# Designing a minibinder for a Mucilaginibacter porin family protein

This site poses a problem of mixed chemistry. On a porin family protein from Mucilaginibacter, strands bearing small and hydrophobic side chains run into loops rich in aspartate and glycine. A binder has to cover the nonpolar patches while accommodating negative charge and exposed backbone close by.

Target sequence: MKKTLLALVVLTGAAFSSFAQTSKPVSFGIKGGLNLSKLTASGGGESMSTGTLTSFHAGLFADVAVSETFSVQPALLFTQLGSKETEGDASAKTTINYLQLPVNAIYSAPTGTGKFFIGAGPFLGYGLSAKYKISGAGEANGSADIDFGDNGLKRVNVGVGALAGYKLEDGFLLNVGYDLGLTNIADTDGGSLKTRAFTVSVGYAF

Starting design, a helical minibinder of 69 residues: DEEIIKVLRRPMRFLMRVAGGYEKDLKKVLEAGDVDLDKAGKIIRHLKQVYKLMGVNLDVFEAVIKANQ

All structures and effects described here come from computation, not experiment. Each round makes substitutions in the binder and is compared with the current lead, initially the starting design.

## Round 1: F14->Q and V56->I

With F14->Q and V56->I, the predicted interaction with the target is greatly weakened. In the lead, F14 on helix 1 sits among target L39, A41, M48, T50 and L193, while V56 on helix 2 meets target Y132, I134 and G142. The variant has no reliable modelled placement. A polar amide may suit the first patch poorly, but the two effects cannot be separated.

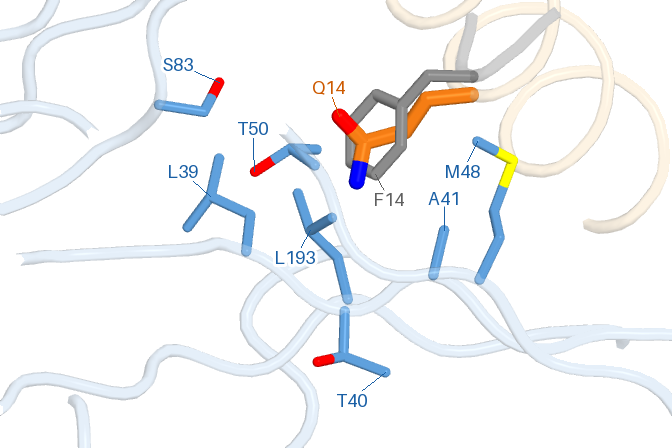
F14->Q near target L39, A41, M48, T50 and L193, with the old side chain gray, the new one orange and target residues blue. Throughout, dashed lines are the polar contacts of just the one model drawn; the text counts only contacts that most of the models share.

## Round 2: V18->L and G21->K

For V18->L with G21->K, the predicted binding verdict is strongly unfavorable. Both lie on helix 1, where V18 grazes target A41 and the G21 backbone hydrogen-bonds to target T188. Both substitutions add bulk, but the model cannot dock the variant convincingly, so the cause stays open.

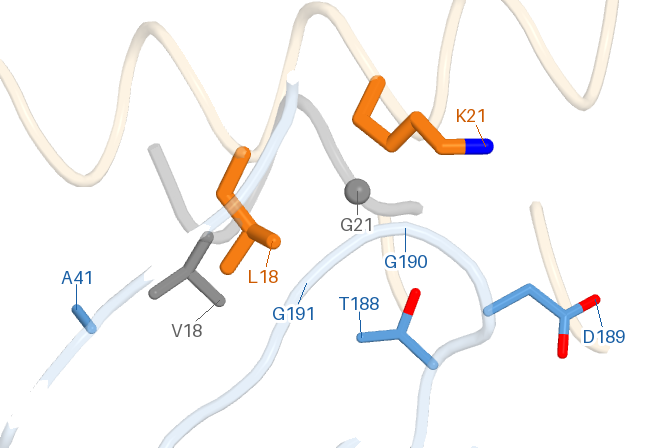
V18->L and G21->K near target A41 and T188 to G191.

## Round 3: L8->Q, P11->E and F14->Y

Together, L8->Q, P11->E and F14->Y are predicted to reduce affinity. Binder Q8 gives up leucine's contact with target I134. Where proline lay against target E85 and A92, E11 reaches A92 and Y132 but puts negative charge beside E85. Binder Y14 loses target L193. Any of these could contribute.

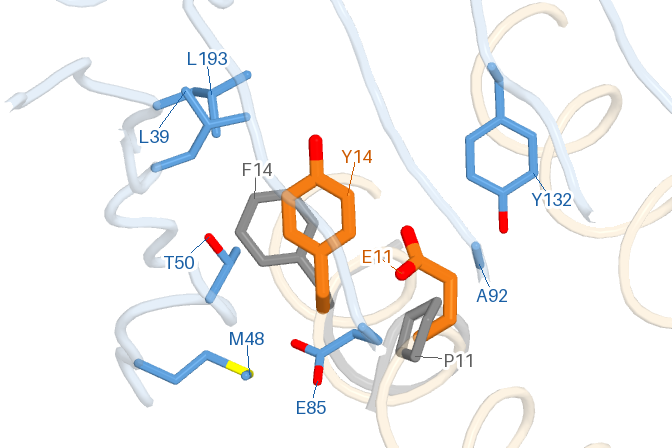
P11->E and F14->Y near target M48, E85, A92, Y132 and L193.

## Round 4: Y22->L, R45->K and Q49->E

The variant with Y22->L, R45->K and Q49->E is expected to associate less readily than the current lead. Originally, binder Y22 and Q49 hydrogen-bond to the backbones of target D187 and D147 respectively, and binder R45 touches target N151. Leucine lacks tyrosine's hydroxyl, and glutamate adds charge near aspartates. These are plausible costs, though the variant's position is too uncertain to check them.

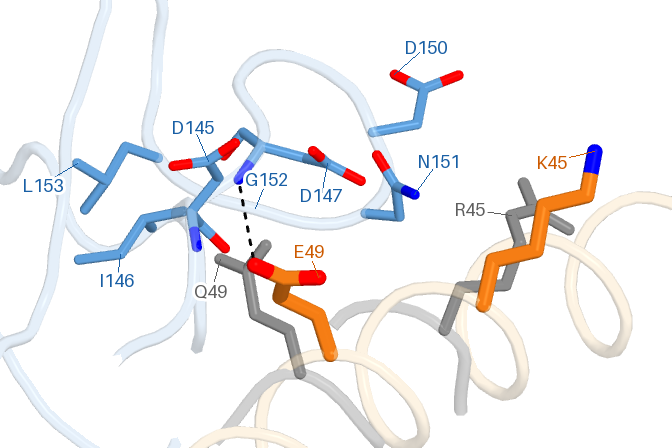
R45->K and Q49->E near target D145, D147, D150 and N151.

## Round 5: F14->Y and L15->G

F14->Y with L15->G pushes predicted binding downward. Binder Y14 keeps target M48 and T50 but loses L39, A41 and L193. Binder position 15 has no consistent target contact before or after, although glycine could loosen helix 1.

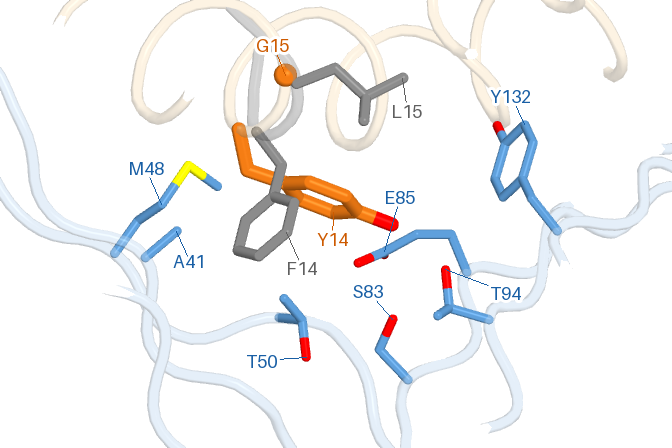
F14->Y and L15->G near target A41, M48, T50 and Y132.

## Round 6: R17->F

If R17->F is introduced, the predicted result is improved binding. On helix 1, arginine touches target A41 and forms a salt bridge with target E46. Phenylalanine gives up the bridge and lies across target A41, S42, G43 and E46. Covering these mostly small residues with a flat ring appears to be worth more than the ion pair. This variant becomes the current lead.

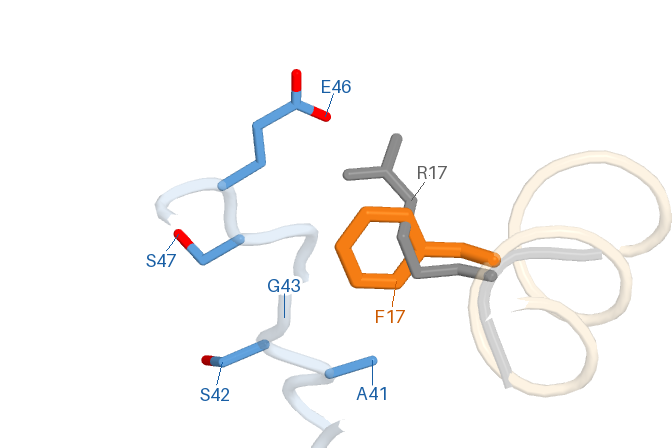
R17->F near target A41, S42, G43 and E46.

## Round 7: L8->Y and D25->R

In the L8->Y, D25->R variant, the modelled interaction is much weaker. In the lead, binder L8 contacts target I134, and binder D25 hydrogen-bonds to target T188 and the backbone of D189 and G190. Arginine removes a like-charge pairing with target D189, but cannot accept hydrogen bonds as aspartate does. No dependable complex emerges to show which substitution matters.

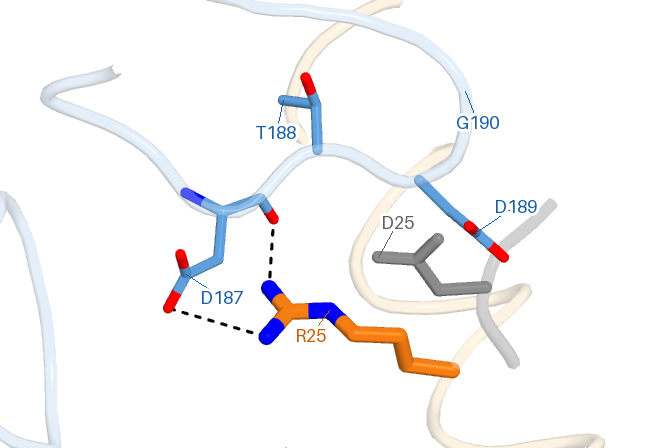
D25->R near the target loop from D187 to G190.

## Round 8: Q49->N

Looking at Q49->N, the computed binding verdict is unfavorable. On helix 2, glutamine rests against target I146 and D147 and hydrogen-bonds to the D147 backbone. The shorter asparagine bonds to the backbone of target N151 instead. In this design, that exchange apparently fails to repay the lost contacts.

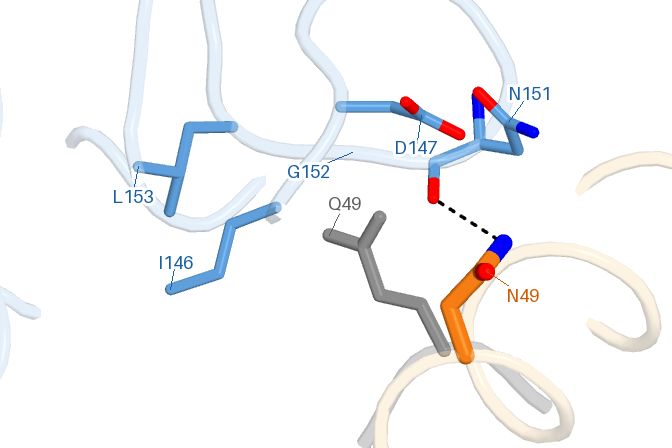
Q49->N near target I146, D147 and N151.

## Round 9: F14->Y

On its own, F14->Y is predicted to reduce affinity. Tyrosine gains hydrogen bonds to target S83 and T94 and keeps M48 and T50, but leaves L39, A41 and L193. Target L193 is also lost in rounds 3 and 5, which suggests that the hydroxyl keeps the ring from seating fully in the hydrophobic patch.

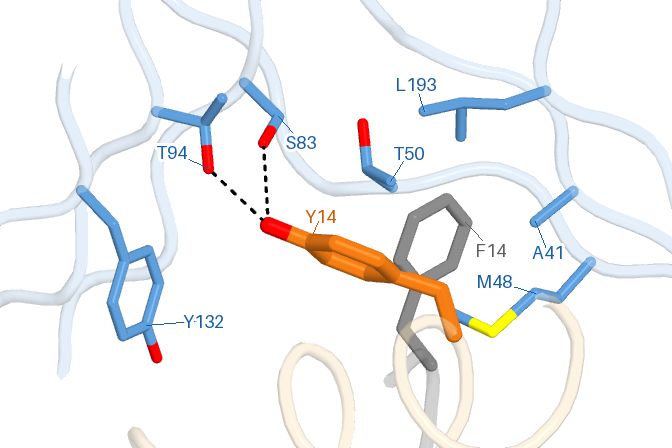
F14->Y near target A41, M48, T50, S83, T94 and L193.

## Round 10: L8->Y and F17->M

The variant with L8->Y and F17->M is expected to associate far less readily than the current lead. Binder Y8 still meets target I134. Binder M17 keeps target A41 and S42 but trades G43 and E46 for S47 and M48. Losing the flat ring may matter, as may the extra bulk at position 8, but the contacts do not explain so large a drop.

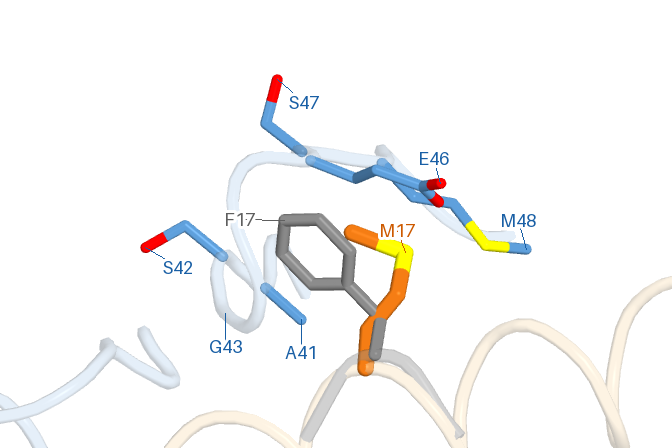
F17->M near target A41, S42, G43, E46, S47 and M48.

## Round 11: F14->D and L53->I

F14->D with L53->I pushes predicted binding sharply downward. Binder D14 only brushes target M48 and T50 and loses the rest of the patch, while binder I53 retains leucine's contacts with target Y132 and I146. A short, charged side chain facing nonpolar residues is the likelier cause, though it is not tested alone.

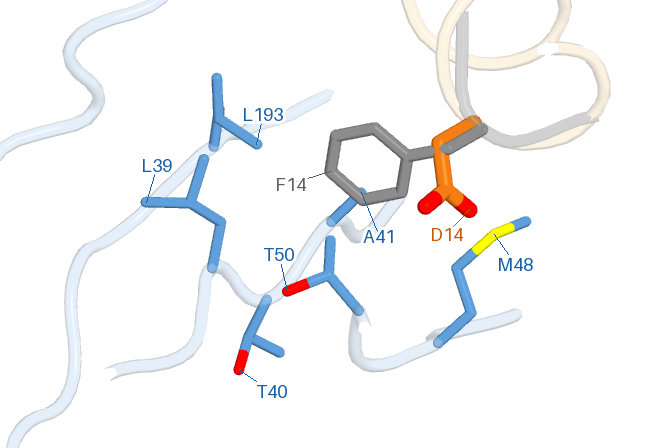
F14->D near target L39, A41, M48, T50 and L193.

## Round 12: L8->M, K24->I and D25->H

Introducing L8->M, K24->I and D25->H gives a large predicted impairment. In the lead, binder L8 meets target I134, K24 skims target G44 and G190, and D25 hydrogen-bonds to the target's T188 to G190 loop. The variant cannot be placed reliably. As in round 7, positions 8 and 25 change together, leaving their roles unresolved.

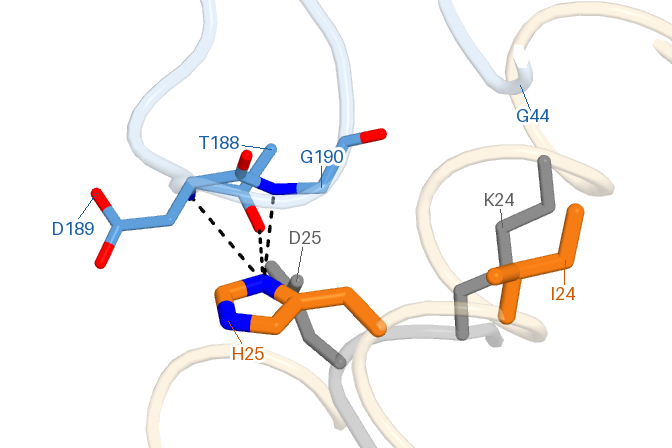
K24->I and D25->H near target G44, T188, D189 and G190.

## Round 13: G21->Q and H46->K

With G21->Q and H46->K, the predicted interaction is greatly strengthened. Binder Q21 keeps a hydrogen bond to target T188 and adds bonds to the backbones of target S42 and S192, which glycine has no side chain to reach.

On helix 2, H46 touches target D187 and bonds to the backbone of D150 and G152. K46 bonds to the backbone of target G149 and G152 and forms a salt bridge with D187, as suits a flexible cation among acidic loops. Elsewhere, binder K39 pairs with target D189, and binder D25 loses its bond to target T188. The gain belongs to the pair of substitutions, and both carry forward into the new lead.

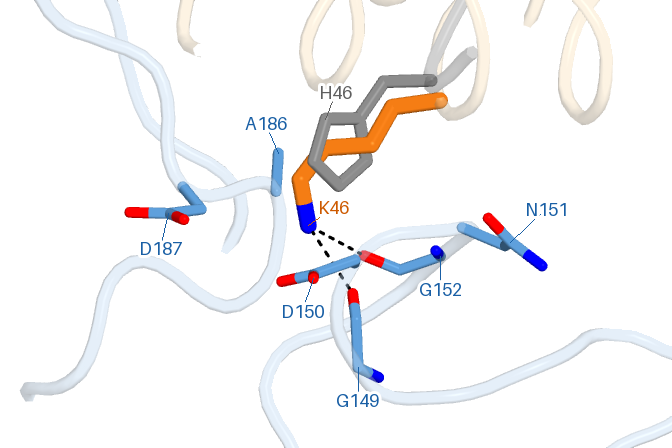
H46->K near target G149, D150, G152 and D187.

## Round 14: R13->K

For R13->K, the predicted binding verdict is neutral. Both side chains lie against target M48 from helix 1, probably through their aliphatic stems, so the type of charged tip seems to matter little. The lead keeps arginine.

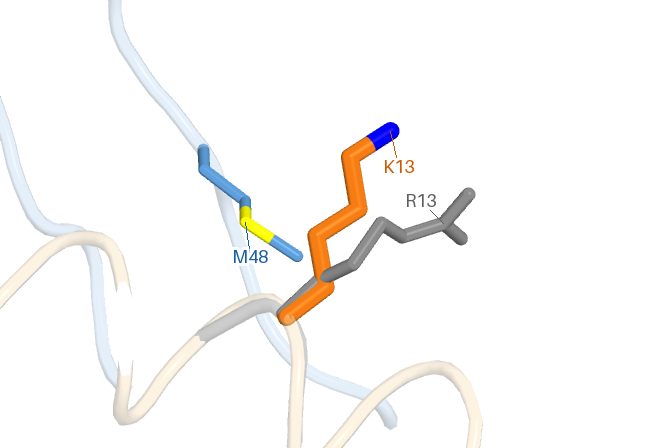
R13->K beside target M48.

## Round 15: P11->S, R13->K and Q49->N

In combination, P11->S, R13->K and Q49->N are predicted to enhance affinity. Binder S11 exchanges proline's contacts with target E85 and A92 for a hydrogen bond to target Y132, and removing proline may also relax helix 1. Binder K13 stays against target M48.

Unlike in round 8, binder N49 keeps the bond to the target D147 backbone, and it touches G152 in place of I146. Its effect may therefore depend on the surrounding residues. Serine is a plausible contributor but is not isolated. All three substitutions enter the current lead.

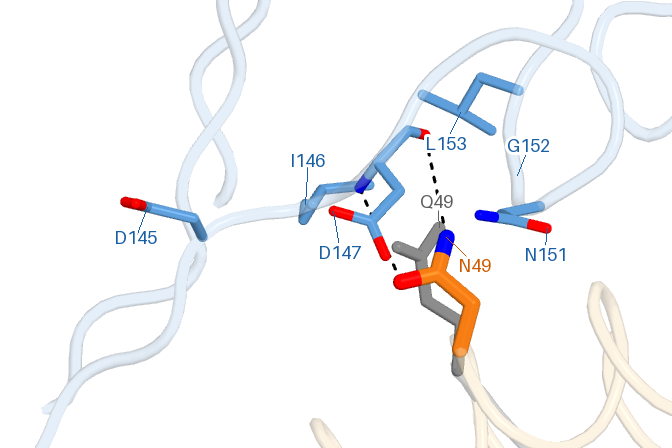
Q49->N near target I146, D147, N151 and G152.

## Round 16: L53->I

The L53->I variant is expected to associate about as readily as the current lead. Isoleucine keeps target Y132 and I146 and adds A144, while binder N57 loses target I134. Either aliphatic shape seems to fit, which supports suspecting F14->D in round 11. The lead keeps leucine.

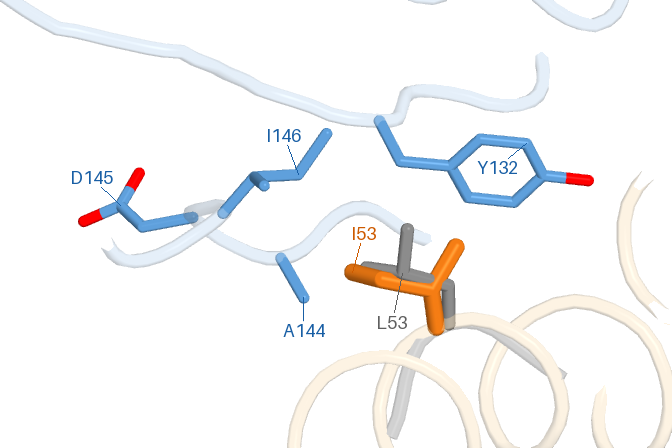
L53->I near target Y132, A144 and I146.

## Round 17: V7->T and S11->H

V7->T with S11->H pushes predicted binding steeply downward. Binder T7 keeps most of valine's contacts along target E85 to A92 and hydrogen-bonds to the E87 backbone. Binder H11 retains the bond to target Y132 and adds contact with E85 and A92. Nearby, binder F14 loses target L39, and binder L15 loses target Y132. The bulkier histidine or more polar threonine may unsettle helix 1, but neither is tested alone.

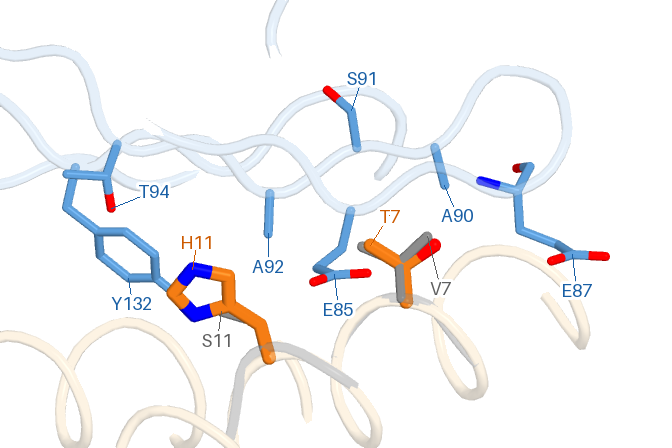
V7->T and S11->H near target E85, E87, A90, A92 and Y132.

## What the target wants

The best design overall comes from round 15 and carries P11->S, R13->K, R17->F, G21->Q, H46->K and Q49->N. It is predicted to bind far better than the starting design, with a confidently modelled interface.

Final sequence: DEEIIKVLRRSMKFLMFVAGQYEKDLKKVLEAGDVDLDKAGKIIRKLKNVYKLMGVNLDVFEAVIKANQ

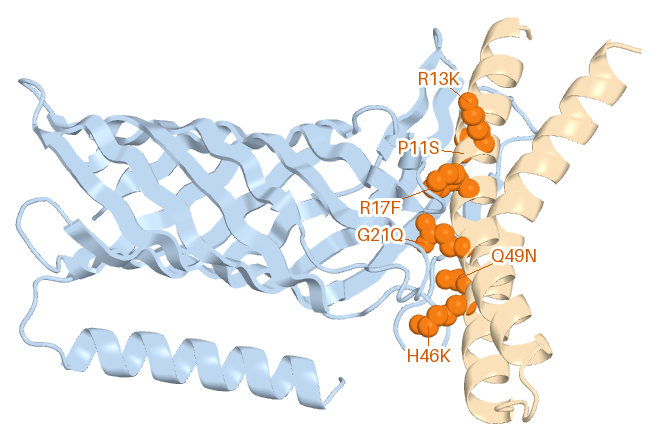
The final complex, with the target pale blue, the binder pale orange and side chains that differ from the start shown as orange spheres.

The predictions favor a nonpolar center on helix 1, with binder F14 in the patch around target L39, M48 and L193, and binder F17 over target A41 and S42. Binder V7 and L8 extend this surface, while L53, V56 and V60 on helix 2 cover the region around target Y132 and I134. Binder position 53 accepts leucine or isoleucine, and position 13 accepts arginine or lysine.

Around that center, the predictions favor polar side chains that reach the target's backbone and acidic loops. Binder Q21 and K46 are supported as a pair, with lysine meeting target D187. Binder S11, which bonds to target Y132, and N49 are supported together with K13, although Q49->N alone lowers predicted binding in an earlier lead.

The clearest thing to avoid is a polar or charged replacement for binder F14, even tyrosine. Replacing binder V7, L8, Y22 or D25 also warrants caution: every such variant has weaker predicted binding, though each carries other substitutions too.